# Reading the interface between a minibinder and an ester cyclase

The starting design is a 64-residue minibinder with three helices. Its target is a predicted ester cyclase from Geodermatophilus, possibly one domain of the full protein.

Target sequence: MTDDTRTVVEAYLGALLHGAEFERFLASDVVWTTTETGQETRGRRAVRDLIVGLHTQVFDARPELVALVCGGGTAMVEAVFDATHTGDFAGVPASGAHVRIPYAVAYDVGDGVVTALRAYVPMAALRAGLAGAGRPADAVPAS

Starting design: SSFYEMMNAMQKELSELMDEVYKIKNLSKEDKKEANKRFSEIVYKYIGGDEEELFYFIFQFYIF

Folding the sequences together gives this model.
Amino acid sequence: MTDDTRTVVEAYLGALLHGAEFERFLASDVVWTTTETGQETRGRRAVRDLIVGLHTQVFDARPELVALVCGGGTAMVEAVFDATHTGDFAGVPASGAHVRIPYAVAYDVGDGVVTALRAYVPMAALRAGLAGAGRPADAVPAS
Amino acid sequence: SSFYEMMNAMQKELSELMDEVYKIKNLSKEDKKEANKRFSEIVYKYIGGDEEELFYFIFQFYIF
């Protein structure tokens, strides 16, 4: 059981990292939840379309795996989002800023596919990473 | 409308766009640029006006 869970999650992560057909490792009714806000994205198609549509548009990103722990049909990934803001998007121009933001994701696995993802992205860490990255070295604080 | 209803509406528009994109044989650089622009405009329509919320949304889909 633990080996099956790890195998599925590692295959999913590998496909994501290499731009392969990662959606085959998702259940048709997969649920992606952003735990801090309660936002849900439901369904393999919806998750795929967001990942494909957003990947590489905004950030040149290289997530850094810190730990992967598996047990009981669940895997936990601890990682760092290591990225440069390279793309204009939704009215926000590219800043060129480099950010490093820690996060975690839980994956539930059943019947050889990921059935749920729960993202743990601390708003404070995101805010701090974006604030630090957006400040030029010689900038003087305004009013 | 509720946050859930807003996100569902946005997802519907994004999926319709991606359906159009997936039908394009031999997707050119120009086609991809236009698709990215339209994708960006749809996201702005629903989440634009708060950069922090926008980046929090985007970030979710760049992680593992």

Binder helix 1 lies along target Gln39 and the helix bearing Arg45, Arg48 and Asp49. Helix 2 rests against the target loop at Phe89 and Ala90. Helix 3 reaches into a largely hydrophobic pocket lined by target Trp32, Phe59, Phe81 and Tyr103.

Every structure and binding effect described here is computed rather than measured. Each variant adds mutations to the running best binder, initially the starting design, and is compared with it.

## The pocket and its rim

Does combining p.Phe39Arg and p.Phe59Leu hurt or help predicted binding?

Result: It hurts greatly, and no reliable pose emerges. Binder Phe39 normally covers target Leu50, Gly53, Leu54 and Phe89, a nonpolar patch that probably suits charged arginine poorly. Binder Phe59 meets target Phe81, Ile101, Tyr103 and Val121, where leucine offers less bulk. Either mutation could be responsible.

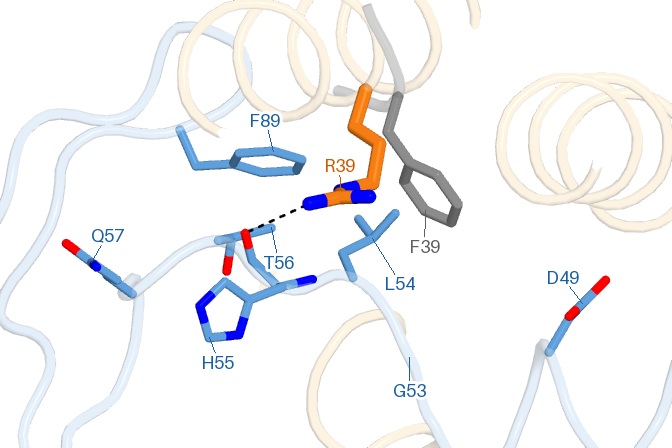
The p.Phe39Arg site near target Gly53, Leu54 and Phe89, with the old side chain gray, the new one orange and target residues blue. Dashes in these pictures mark polar contacts in a single prediction; the text goes by what most predictions agree on, which may be fewer bonds.

Is the variant with p.Glu51Ile and p.Phe59Ile predicted to be affinity-enhancing, affinity-reducing or neutral?

Result: About neutral, and it is not kept. Binder Ile51 only grazes target Val92, against which glutamate packed. Binder Ile59 gives up target Ile101, Tyr103 and Val121 but lies against Phe59 and Phe81, suggesting that a smaller hydrophobic residue can serve here.

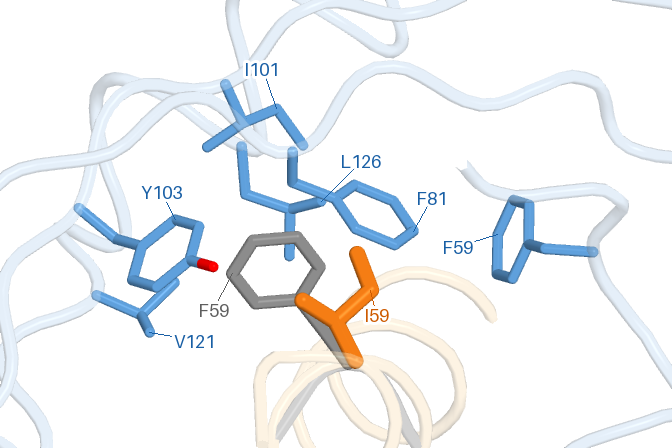
The p.Phe59Ile site among target Phe59, Phe81, Ile101 and Tyr103.

Do p.Gln11Lys and p.Asp19Glu together weaken or strengthen the modelled association?

Result: They strengthen it, and this variant becomes the running best. Binder Gln11 packed against target Ala46 and Leu50. Lysine keeps Leu50 and reaches hydrogen-bond partners in Gln39, Thr41 and the Glu40 backbone. Binder Glu19 shifts the salt bridge from target Arg45 to Arg48, though it sits near like-charged Asp49. Longer polar side chains may suit this surface, but neither mutation is tested alone.

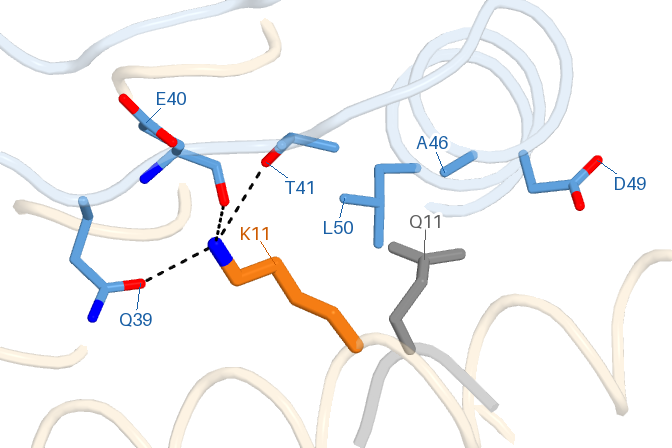
The p.Gln11Lys site beside target Gln39, Glu40, Thr41 and Leu50.

Is the variant with p.Gln60Asp and p.Phe64Tyr worth pursuing for binding?

Result: No, it is predicted to bind worse. Binder Asp60 retains glutamine's hydrogen bond to target Thr34 and also touches Trp32. Binder Tyr64 keeps the backbone bonds to target Tyr103 and Tyr107, while trading Leu65 and Ala79 for Leu17. The contacts offer no clear explanation, though burying a charge or hydroxyl could be costly.

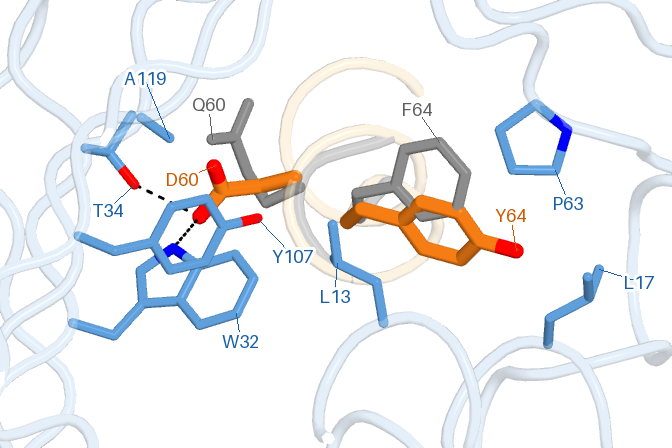
The p.Gln60Asp and p.Phe64Tyr sites with target Leu13, Leu17, Trp32 and Thr34.

Do p.Glu19Phe and p.Asn36Tyr hurt or help predicted binding?

Result: They hurt greatly. Binder Phe19 still touches target Arg45 but cannot form the salt bridge to Arg48, and binder Ser15 and Tyr22 lose their hydrogen bonds to target Asp49. In helix 2, Tyr36 leaves asparagine's partner, target Gln57, for Phe89 and the Asp88 backbone. The new contacts apparently do not make up for the polar ones lost.

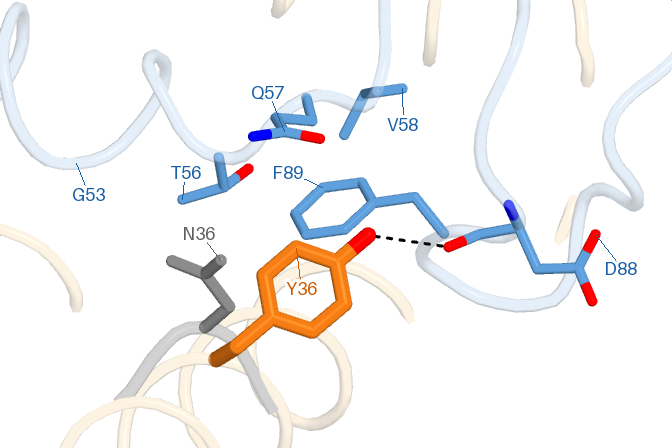
The p.Asn36Tyr site near target Gln57, Asp88 and Phe89.

Classify the predicted effect of p.Asn36Leu with p.Gln60Arg as affinity-enhancing, affinity-reducing or neutral.

Result: Strongly affinity-reducing, with no dependable placement of the binder. Leucine removes the polar group beside target Gln57. Arginine puts a long, charged side chain where binder Gln60 bonded to target Thr34, which may crowd the pocket. Their effects cannot be separated.

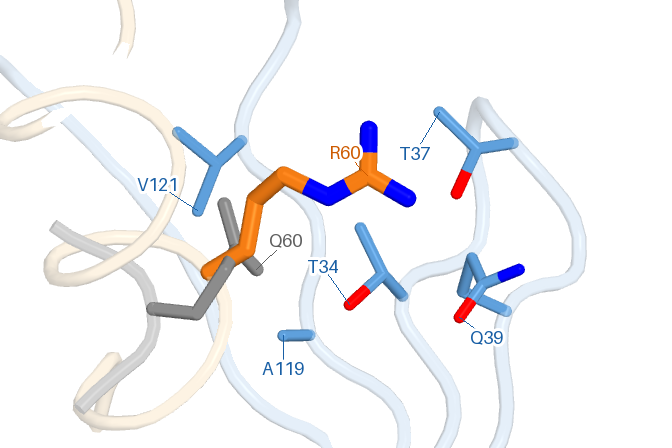
The p.Gln60Arg site near target Thr34, Ala119 and Val121, with the variant laid onto the earlier design's pose.

Does the variant with p.Met7Leu and p.Gln60Ser weaken or strengthen the predicted association?

Result: It weakens it. Binder Leu7 rests on target Gln39 as methionine did. Binder Ser60 merely brushes target Trp32 and Thr34, losing the hydrogen bond to Thr34. Serine's short reach is a plausible cause, although Asp60 kept that bond in a variant that also fell behind.

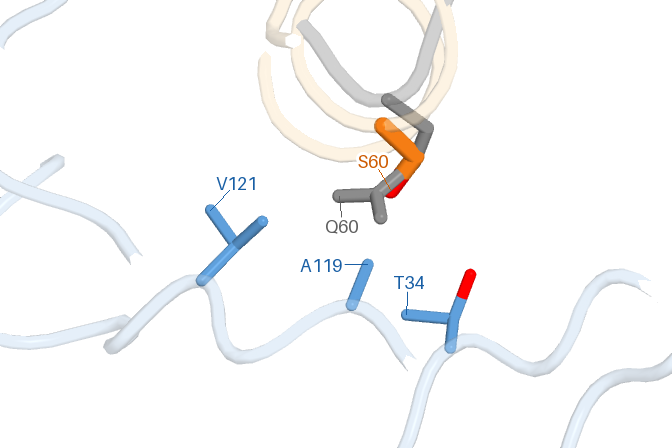
The p.Gln60Ser site beside target Thr34, Ala119 and Val121.

## The end of helix 3 and the face of helix 1

Is the combination of p.Glu19Gln and p.Phe64Met worth pursuing for binding?

Result: No, its computed binding is worse. Binder Gln19 exchanges the salt bridge with target Arg48 for a hydrogen bond to Asp49. Binder Met64 moves to target Trp32 and Ile51, abandoning phenylalanine's packing around Leu13 and Pro63 and its backbone bonds to Tyr103 and Tyr107. Either exchange could account for the decline.

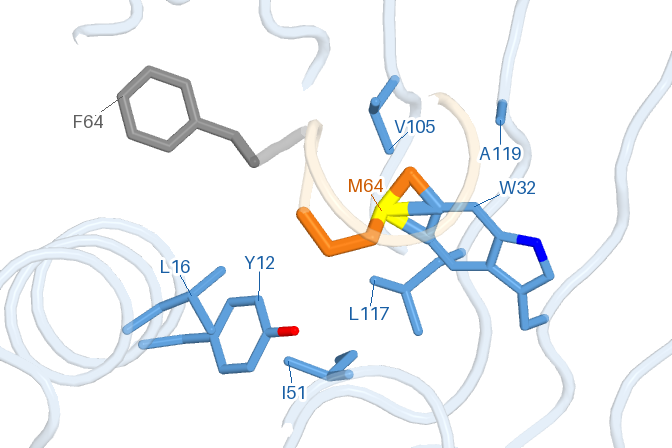
The p.Phe64Met site near target Tyr12, Trp32 and Ile51.

Does pairing p.Ser15Arg with p.Ile63Ser hurt or help modelled binding?

Result: It hurts greatly, leaving the pose uncertain. Binder Ser15 normally bonds to target Asp49. Arginine complements that charge but may be too large to fit. Meanwhile, serine at position 63 removes the hydrophobic bulk that lay against target Trp32, Tyr103 and Val105.

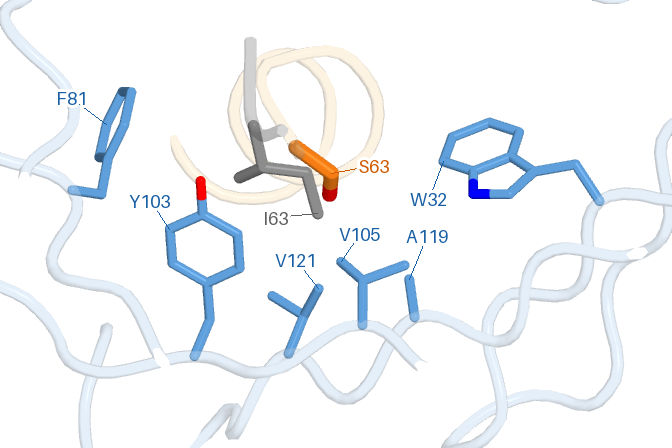
The p.Ile63Ser site among target Trp32, Tyr103 and Val105.

Is the variant with p.Ser15Asn and p.Phe61Trp expected to be affinity-enhancing, affinity-reducing or neutral?

Result: Strongly affinity-reducing. Binder Asn15 loses the bond to target Asp49 and finds no stable partner. Binder Phe61 packed against target Trp32, Leu50, Ile51 and Leu54, but tryptophan keeps only Leu50. The larger ring may fit poorly, though both losses could matter.

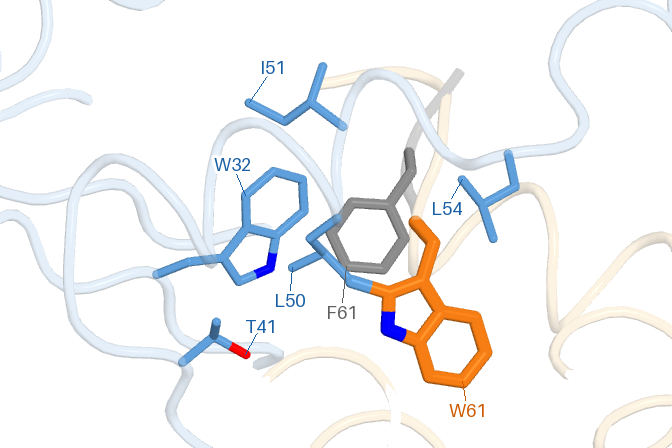
The p.Phe61Trp site beside target Trp32, Leu50, Ile51 and Leu54.

Do p.Phe61Ile and p.Phe64Gln together weaken or strengthen the computed association?

Result: They strengthen it, and both join Lys11 and Glu19 in the running best. Binder Ile61 keeps phenylalanine's hydrophobic partners with a smaller, branched side chain. Binder Gln64 leaves the site around target Leu13 and Pro63 to pack on Trp32 and Ile51, as methionine did, but also forms hydrogen bonds with Trp32 and, through a backbone group, Tyr12. This variant alone cannot apportion the credit.

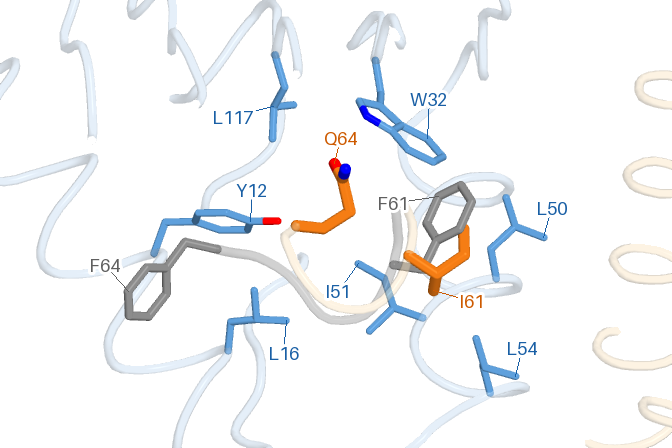
The p.Phe61Ile and p.Phe64Gln sites with target Tyr12, Trp32, Ile51 and Leu54.

Is the variant with p.Tyr4Lys and p.Lys11Tyr worth pursuing for binding?

Result: No, it is expected to bind worse. Binder Lys4 only skims target Gly38 and Gln39, where tyrosine's ring packed. Binder Tyr11 touches target Gln39 and Leu50 but loses lysine's hydrogen bonds to Gln39, Glu40 and Thr41. Both mutations probably loosen helix 1's hold on this strand.

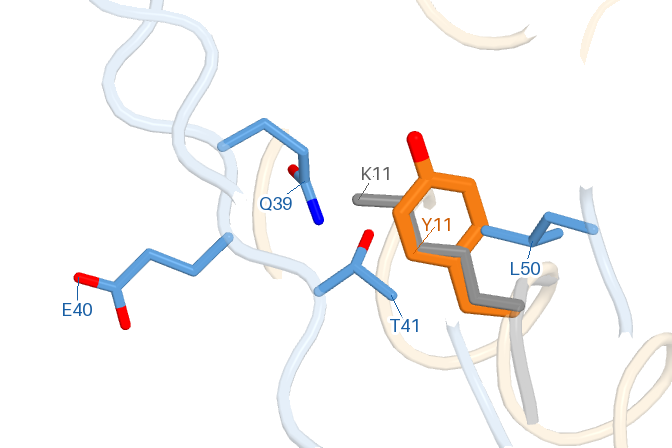
The p.Lys11Tyr site beside target Gln39, Glu40, Thr41 and Leu50.

Does p.Ile63Lys hurt or help predicted binding?

Result: It hurts greatly, and the model finds no convincing pose. Binder Ile63 packs against target Tyr103 inside the pocket. As the only mutation, lysine takes the blame, probably because it replaces a compact hydrophobic group with a charge that is costly to bury.

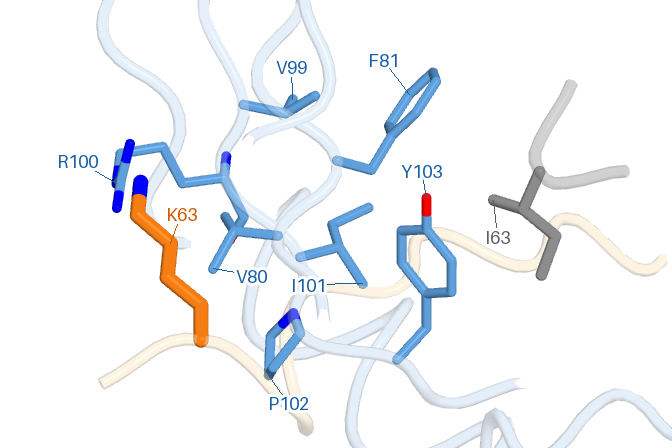
The p.Ile63Lys site near target Phe81, Ile101 and Tyr103, with the variant laid onto the earlier design's pose.

Classify the predicted effect of p.Ile61Phe as affinity-enhancing, affinity-reducing or neutral.

Result: Strongly affinity-reducing. The restored binder Phe61 touches target Trp32, Leu50 and Leu54 but misses Ile51, which isoleucine reached. This reversal isolates position 61: with Gln64 present, isoleucine is clearly favored. Along with the tryptophan variant, it suggests that the site prefers a compact side chain to a ring.

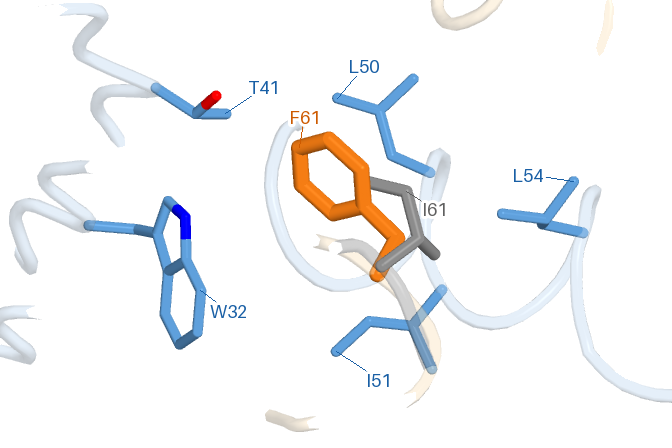
The p.Ile61Phe site among target Trp32, Leu50, Ile51 and Leu54.

## The strand edge and the pocket lining

Does p.Tyr4His weaken or strengthen the modelled association?

Result: It strengthens it, and His4 enters the running best. Histidine preserves tyrosine's packing against target Gly38 and Gln39 and adds hydrogen bonds to Gln39 and the Thr37 backbone. A small polar ring seems to suit this edge because it can both pack and bond, whereas lysine hardly made contact.

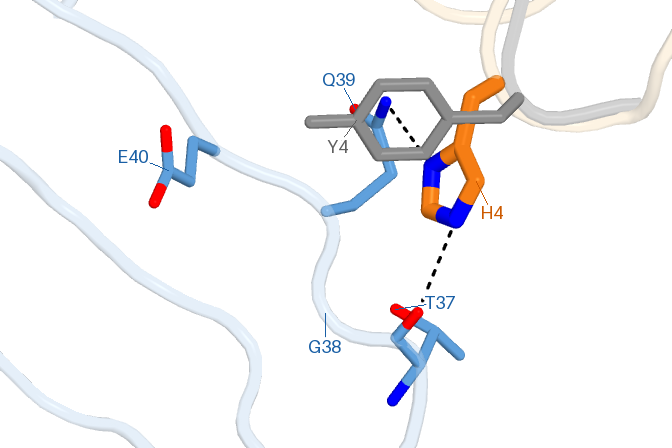
The p.Tyr4His site beside target Thr37, Gly38 and Gln39.

Is the variant with p.Asn8Phe and p.Phe55Glu worth pursuing for binding?

Result: No, it is predicted to bind far worse. Binder Phe8 loses asparagine's hydrogen bond to target Gln39 and gains no lasting contact. Binder Phe55 lay among target Phe59, His85, Val92 and Leu130, of which glutamate keeps only Leu130. Each mutation appears to mismatch its surroundings, one nonpolar at a polar site and the other the reverse.

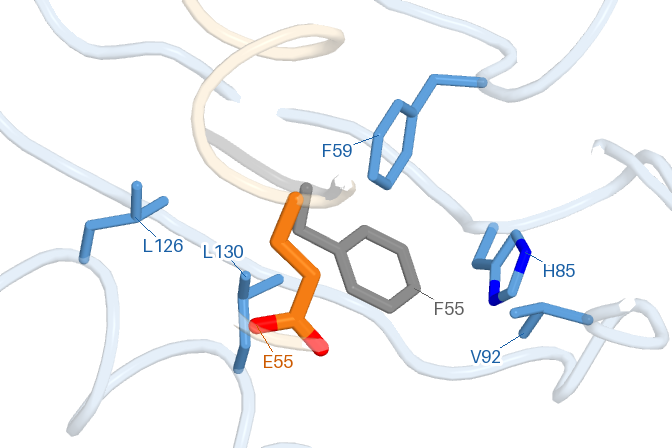
The p.Phe55Glu site near target Phe59, His85, Val92 and Leu130.

Do p.Ser15Ile and p.Ile63Tyr hurt or help computed binding?

Result: They hurt greatly, and no trustworthy pose is found. Isoleucine at binder position 15 lacks the hydroxyl that bonded to target Asp49. Tyrosine at position 63 may be too bulky for the space beside target Tyr103 and Val121. Either could disrupt the fit.

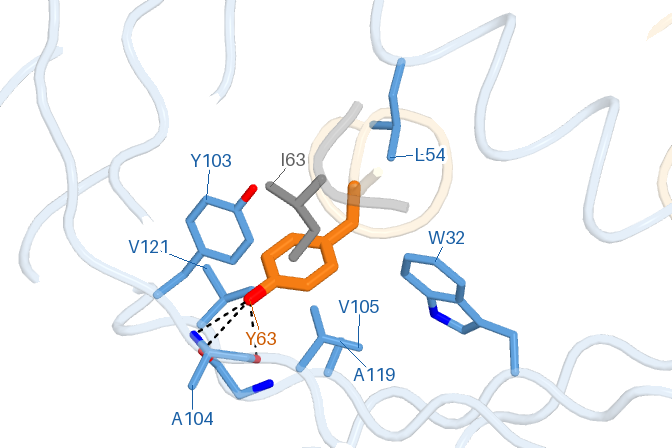
The p.Ile63Tyr site among target Trp32, Tyr103, Val105 and Val121.

Is the variant with p.Leu14Phe and p.Tyr62His predicted to be affinity-enhancing, affinity-reducing or neutral?

Result: Strongly affinity-reducing, again without a reliable pose. Binder Leu14 rests on target Leu50, where a ring may crowd. Binder Tyr62 packs against target residues including Leu54, Val58 and Phe81, and bonds to the backbone of His55, Gln57, Val58 and Phe59. Shorter histidine probably cannot reproduce this network, although its effect is not isolated.

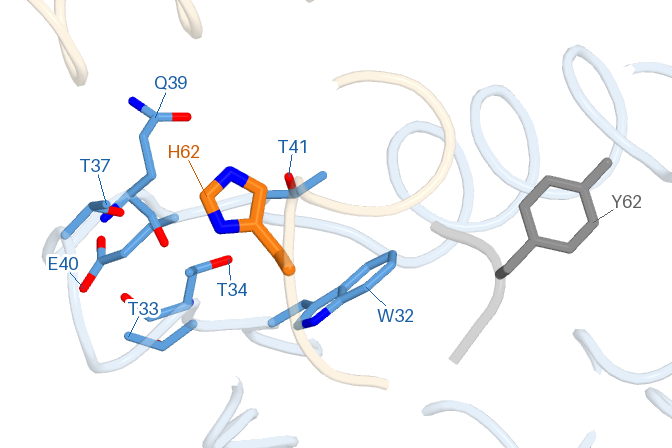
The p.Tyr62His site with target Trp32, Thr34 and Gln39, showing the variant laid onto the earlier design's pose.

## What this target wants from a binder

The best design overall carries p.Tyr4His, p.Gln11Lys, p.Asp19Glu, p.Phe61Ile and p.Phe64Gln. It is predicted to bind far better than the starting design, with a confidently modelled interface.

Final design: SSFHEMMNAMKKELSELMEEVYKIKNLSKEDKKEANKRFSEIVYKYIGGDEEELFYFIFQIYIQ

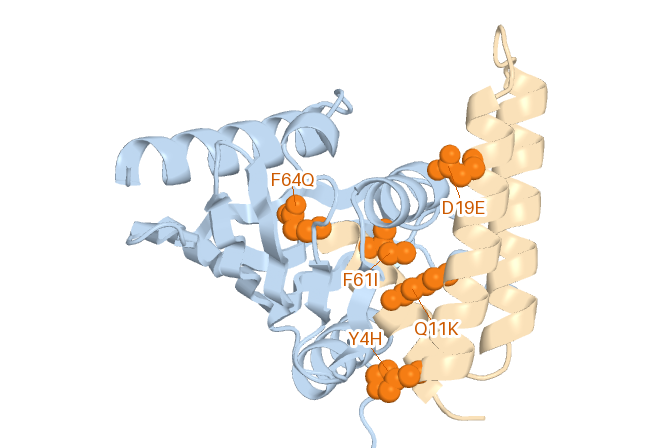
The whole final complex, with the target pale blue, the binder pale orange and side chains that differ from the start shown as orange spheres.

The predictions favor a hydrophobic helix 3 shaped to the pocket. Binder Phe55 and Phe59 supply aromatic packing, though position 59 may accept isoleucine. Compact Ile61 and Ile63 fit beside target Trp32 and Tyr103, respectively, while Gln60 and Tyr62 provide hydrogen bonds. At the rim, binder Phe39 covers target Leu54 and Phe89. The value of Gln64 is uncertain, since it is never tested alone and shows no steady contact in the final model.

Along helix 1, the predictions favor polar side chains of suitable reach: His4, Asn8 and Lys11 around target Gln39, small Ser15 against Asp49, and acidic Glu19 facing Arg48.

The clearest things to avoid, each isolated by a single mutation, are lysine at binder position 63 and phenylalanine at 61 alongside Gln64. More tentatively, the paired mutations argue against charges at binder positions 39, 55 and 60, and against replacing Ser15 or Tyr62.